# Substitutions in a nanobody designed against a VOC domain-containing protein

The target is a VOC domain-containing protein from Acidithiobacillus thiooxidans.

Target sequence: MAGNEVLGLSFASLEVRDLEKSKTFFENILGFQVAPIARPNAVVMQTEENLGAFALRWMPDLATSASIKNCGIAIWFRCKDVDALEHSVREAGAIVVSPAQDGPFGRMVVIREPDGRNITFHSA

Starting nanobody, numbered sequentially along the chain: QVQLQESGGGTVQPGGSLKLSCSAAPEYTSKILYMGWFRQAPGQEREFVAGIFLDSGVTYYADSVKGRFTISRDNAMNAVYLQMNSVKAEDTAVYYCAANLKGKKRTLAGFYRYWGQGTQVTVSS

All structures and binding effects here are a prediction model's best guesses, and none has been measured.

## V58A and Y60H

How does the starting design respond to V58A and Y60H?

Result: Predicted binding is severely impaired, so the starting design remains the parent for the next mutant.

Both positions lie in the binder's CDR2. V58 rests against target helix residues E20, K21 and T24, while Y60 covers the target's I29 and A94. Alanine offers less nonpolar surface, and histidine is smaller and more polar than tyrosine. Either could loosen the fit, but the mutant has no reliable pose to inspect.

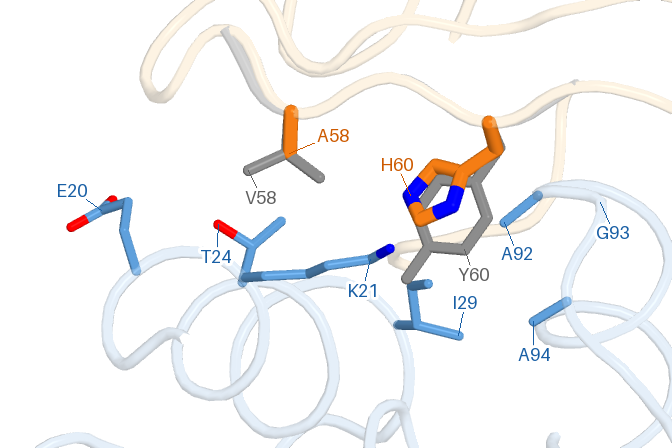
Y60H and V58A overlaid on the parent's pose near target E20, K21, T24, I29 and A94, with old side chains gray, new ones orange and target residues blue. Only one of the repeated predictions is pictured each time, with dashes for its possible hydrogen bonds; the text goes by what most predictions agree on, which may be fewer bonds.

## Y60I and A109F

Is binding impaired by Y60I and A109F?

Result: Not at all; predicted binding is enhanced, and this mutant becomes the parent.

Binder position 60 trades the target's I29 and A94 for A92. In CDR3, A109 had no consistent contact, whereas F109 reaches target A84 and S88, plausibly adding buried surface. The pose also shifts: binder K105 gains a salt bridge to target E48, R106 and L108 gain backbone hydrogen bonds with target N28, and L108 leaves A84. Neither substitution can take sole credit.

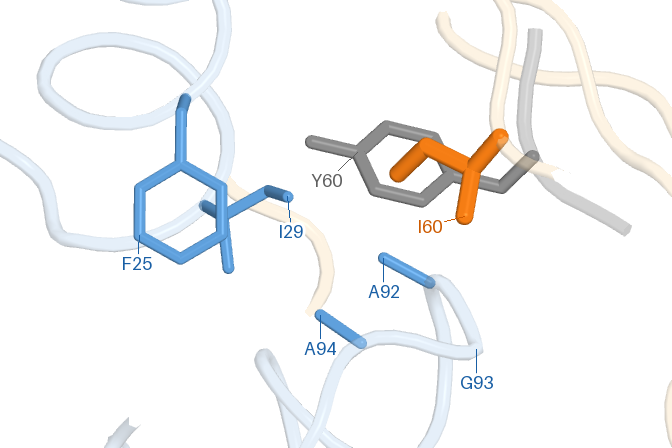
Y60I beside target I29, A92, G93 and A94.

## F53W and S56D

Would the F53W and S56D mutant bind more weakly than the parent, or more strongly?

Result: Much more weakly, by prediction. The parent stays.

In the parent's CDR2, F53 lies across target T24, N28 and I29, and S56 touches E20 while hydrogen bonding to T24. The mutant cannot be placed with confidence. Tryptophan may be too bulky here, and aspartate would put a negative charge beside the acidic E20.

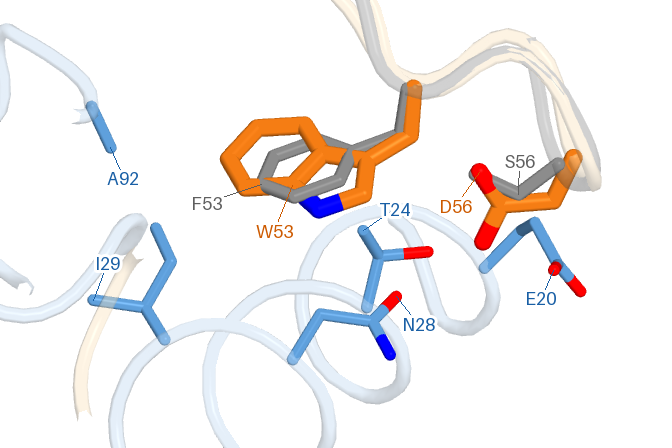
F53W and S56D overlaid on the parent's pose, by target E20, T24, N28 and I29.

## I60F and L108E

True or false: I60F with L108E strengthens binding.

Result: False; modelled binding gets far weaker, and both are dropped.

The parent's I60 sits against target A92. Its CDR3 residue L108 pairs backbones with target N28 and leans on S88, E91 and A92. Glutamate could keep the backbone bond, but would bring like charge toward E91. No convincing pose emerges, and since tyrosine once fitted at 60, ring size alone is a doubtful explanation.

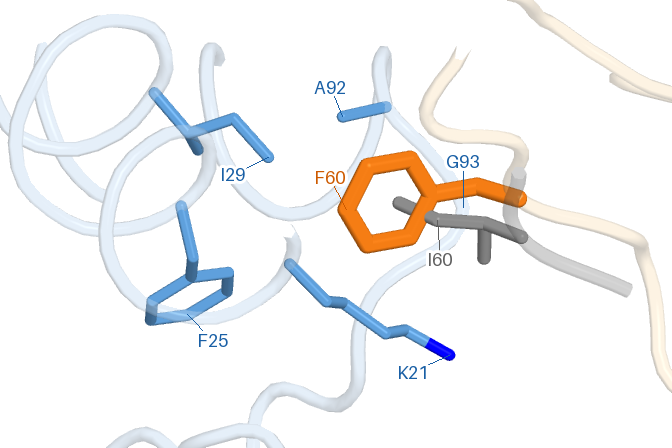
I60F among target K21, F25, I29, A92 and G93.

## V58G and L108R

Is binding lower or higher after V58G and L108R?

Result: Far lower in the prediction, leaving the parent in place.

Glycine removes the side chain that meets target E20, K21 and T24, and makes CDR2 more flexible. Arginine at binder position 108 replaces leucine's compact contact with the S88 to A92 stretch, and the pose becomes uncertain. Both charges have now fared badly at 108, hinting at a nonpolar preference, though each had a partner substitution.

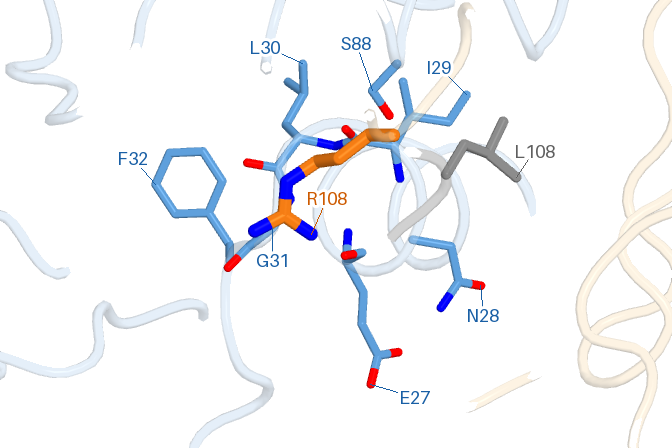
L108R overlaid on the parent's pose, near target N28, I29, L30 and S88.

## L33I and R113Y

What happens to binding when the nanobody carries L33I and R113Y?

Result: It is predicted to deteriorate sharply, so neither is kept.

L33, in CDR1, touches target N28. R113, in CDR3, lies along target E91, forming a salt bridge to its side chain and a hydrogen bond to its backbone. Tyrosine cannot supply that charge, which looks the larger loss, although isoleucine's different branching could also matter. The model settles on no clear pose.

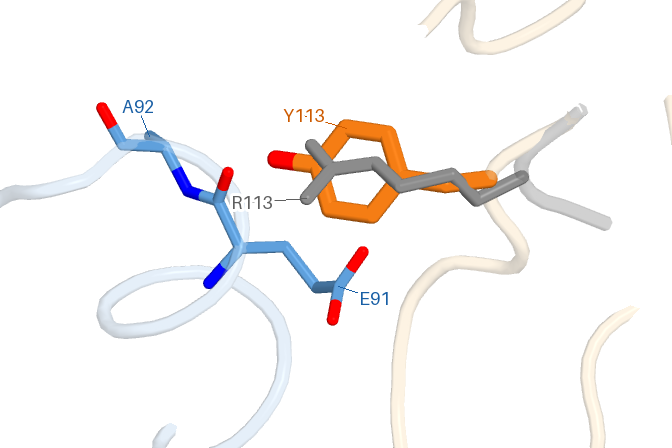
R113Y overlaid on the parent's pose, facing target E91 and A92.

## K105R and G110D

How would you characterise the effect of K105R and G110D?

Result: Predicted binding improves, and this mutant is the new parent.

Both are in CDR3. R105 keeps the salt bridge that lysine made with target E48, and position 110 has no lasting target contact before or after. The contacts therefore do not explain the gain. Arginine may pair better with the carboxylate, or aspartate may restrain a loop that glycine left flexible.

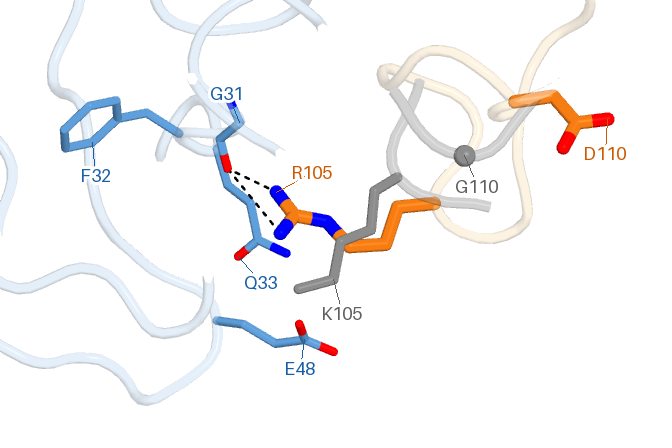
K105R and G110D, with target G31, F32, Q33 and E48.

## V58L and R105Y

Do V58L and R105Y impair binding?

Result: Yes, severely in the model. The parent is retained.

Tyrosine at binder position 105 gives up the charge pairing with target E48. Leucine at 58 stays nonpolar but reaches farther than valine toward target E20, K21 and T24. With no dependable pose for the mutant, crowding at that helix and the missing salt bridge are both possible causes.

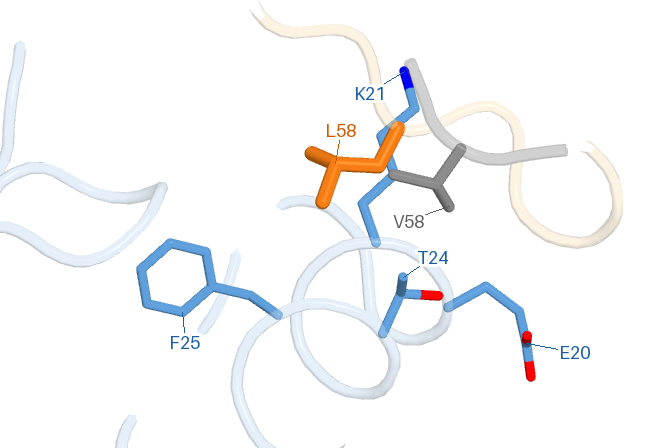
V58L against target E20, K21, T24 and F25.

## F109L and F111A

Would the F109L and F111A mutant bind more weakly or more strongly than the parent?

Result: More strongly, the model suggests, and it takes over as parent.

In the outgoing parent, F109 is modelled against target E91 and A92, away from its earlier spot. L109 settles on A84 and S88, where a smaller aliphatic side chain may fit more comfortably. Binder F111 touched those residues in the starting design but by now has no stable contact, and neither does A111. Trimming it may cost little, though the substitutions' separate effects are unknown.

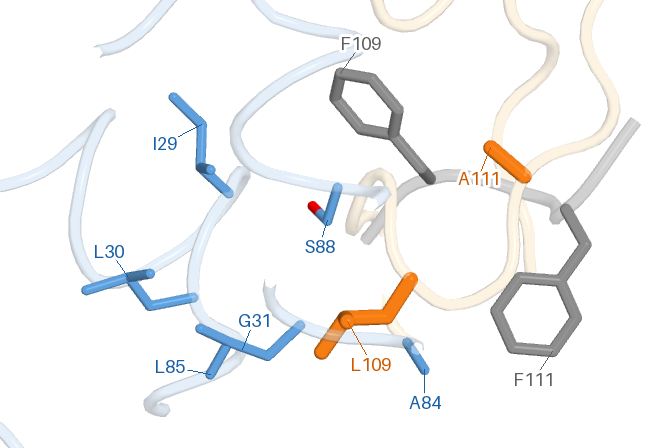
F109L and F111A near target A84, L85 and S88, with the old binder overlaid on the new pose.

## L109I and R113E

True or false: L109I with R113E strengthens binding.

Result: False; computed binding gets much weaker, and the parent stands.

Where binder L109 met target A84 and S88, I109 only grazes S88. E113 loses arginine's hold on target E91 and finds no regular partner. Reversing the charge beside a glutamate is a likely source of repulsion, and poorer packing at 109 may add to the damage.

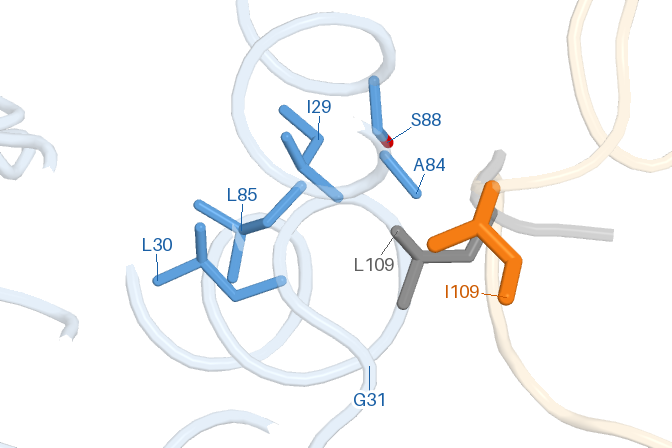
L109I near target L30, A84, L85 and S88.

## R105L and R113T

Do R105L and R113T leave binding lower or higher?

Result: Predicted binding is much lower, and both are discarded.

These substitutions remove the CDR3 charges that pair with target E48 and E91. Neither leucine nor threonine can form a salt bridge, and the model no longer docks the nanobody reliably. That fits a role for these arginines as anchors, without showing which matters more.

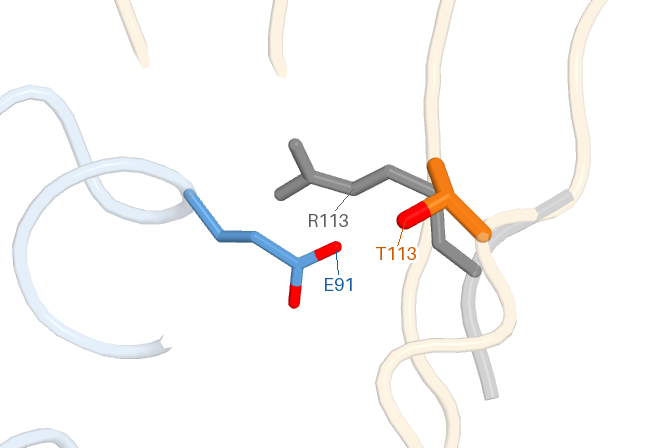
R113T overlaid on the parent's pose, opposite target E91.

## Y34K and R113L

What happens to binding with Y34K and R113L?

Result: It is expected to deteriorate badly, so the parent is unchanged.

Y34, in CDR1, rests on target A92 and hydrogen bonds to its backbone. Lysine lacks the flat ring, while leucine at binder position 113 cannot make arginine's polar bonds to E91. Both substitutions thus threaten the grip on the same helix end, which may be why no firm pose is found.

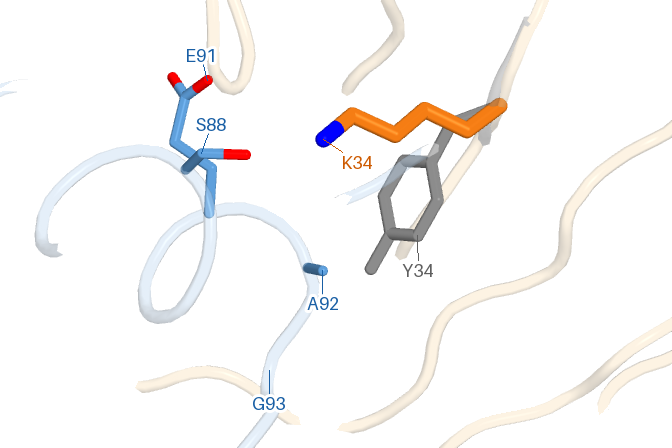
Y34K overlaid on the parent's pose, by target S88, E91, A92 and G93.

## I60A and L109E

What is the binding outcome of I60A and L109E?

Result: Predicted binding is heavily impaired, and neither carries forward.

The parent's I60 covers target A92 and G93, which alanine may be too short to reach. Glutamate at binder position 109 would set a charge against A84 and S88, neither of which can neutralise it. Lost nonpolar packing is a reasonable inference, but the mutant's placement is too uncertain to confirm it.

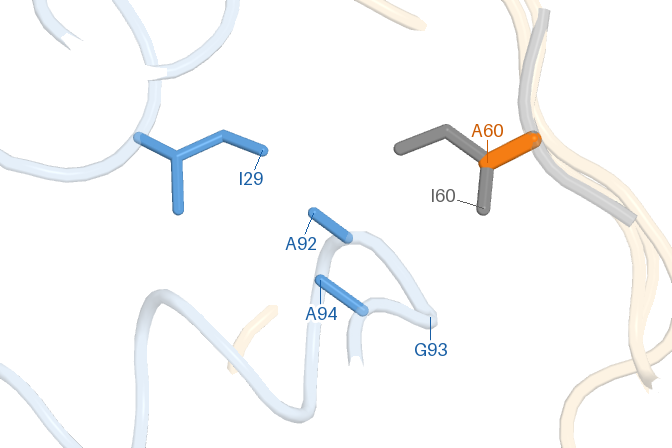
I60A overlaid on the parent's pose, near target I29, A92, G93 and A94.

## V58H and T59R

Is binding impaired by V58H and T59R?

Result: Yes, predicted binding falls steeply. The parent stays.

Histidine puts a polar ring where binder V58 meets target E20, K21 and T24. Neighbouring T59 only brushes target K21, and arginine would bring like charge toward it. No trustworthy pose results. Smaller and larger replacements for V58 have all fared poorly, suggesting a close fit, although none was tried alone.

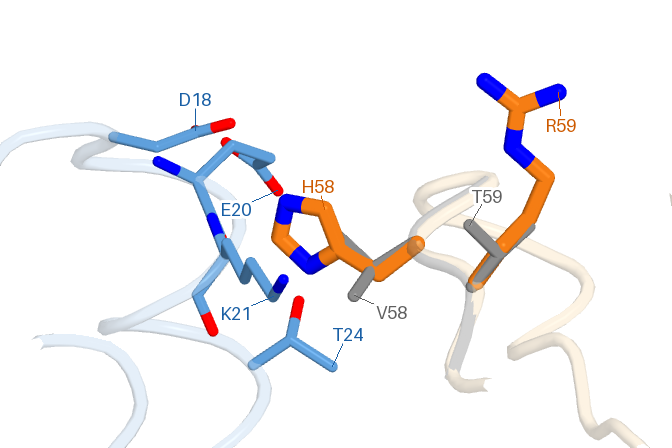
V58H and T59R overlaid on the parent's pose, beside target D18, E20, K21 and T24.

## T107N and R113K

Would T107N and R113K make binding weaker or stronger?

Result: Weaker in the prediction, though not drastically. Neither is adopted.

In CDR3, T107 touches target N28 and G31. N107 instead leans on and hydrogen bonds to E27, and adds a backbone hydrogen bond with N28. K113 keeps the salt bridge to target E91 but loses the bond to its backbone, and binder L108 slips off S88. The new bonds apparently fail to offset the losses. Keeping the positive charge may explain why this is milder than the other mutants at 113.

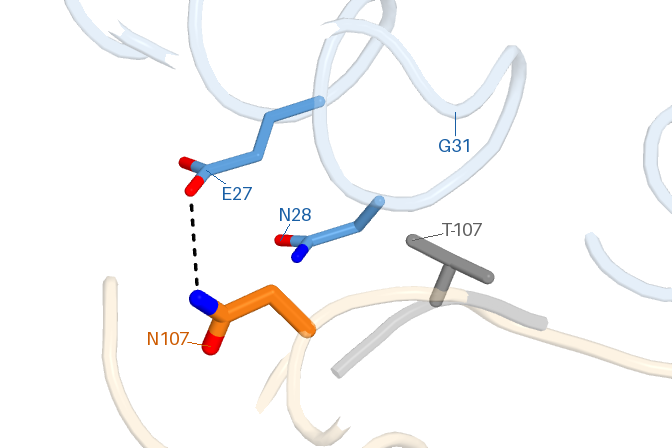
T107N with target E27, N28 and G31.

## T107V and L109A

True or false: T107V with L109A strengthens binding.

Result: False; predicted binding is essentially unchanged, and the parent is kept.

Binder V107 retains target G31 but not N28, A109 retains S88 but not A84, and L108 again loses S88. The thinner contacts do not explain the level outcome. They may be dispensable, or the substitutions may offset each other.

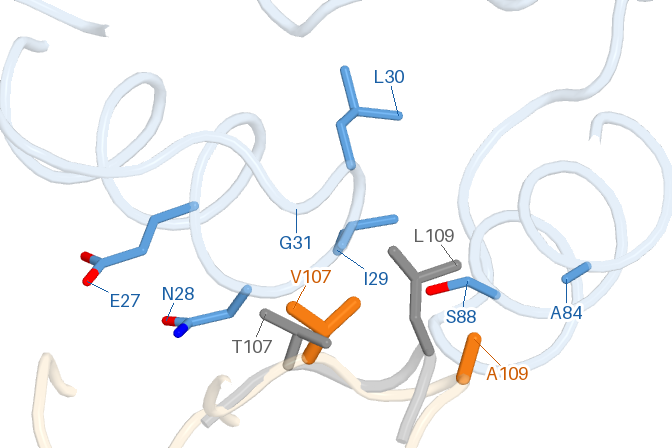
T107V and L109A near target N28, G31, A84 and S88.

## The final design and what this target wants

The best design is the parent established by F109L and F111A. Relative to the start it carries Y60I, K105R, A109L, G110D and F111A, and it is predicted to bind far better, with a confidently modelled interface.

Final sequence: QVQLQESGGGTVQPGGSLKLSCSAAPEYTSKILYMGWFRQAPGQEREFVAGIFLDSGVTIYADSVKGRFTISRDNAMNAVYLQMNSVKAEDTAVYYCAANLKGKRRTLLDAYRYWGQGTQVTVSS

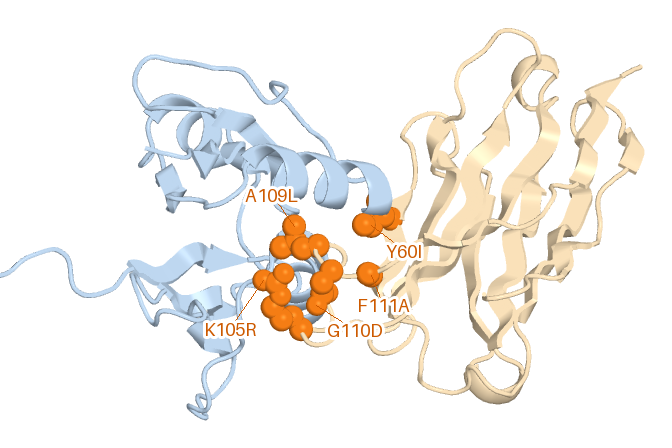
The final complex, with the target pale blue, the binder pale orange and side chains that differ from the start as orange spheres.

The predictions favor nonpolar packing on the target's helices, backed by positive charges at its glutamates. Because substitutions came in pairs, each preference is an inference.

Along target E20 to I29, they favor the binder's L33, F53, a small neutral S56 and a compact V58. Around target A92 and G93, they favor Y34 with its ring and hydrogen bond, framework F48 and an aliphatic I60.

In CDR3, they favor arginine at 113 for target E91, a positive side chain at 105 for E48, and backbone hydrogen bonds from R106 and L108 to N28. Leucine suits 108 and 109 against the A84 to A92 helix, though 109 tolerates alanine alongside T107V. Positions 110 and 111 need no direct contact.

The predictions argue against removing either salt bridge, resizing V58, charging 108, or placing acidic side chains at 56, 109 or 113.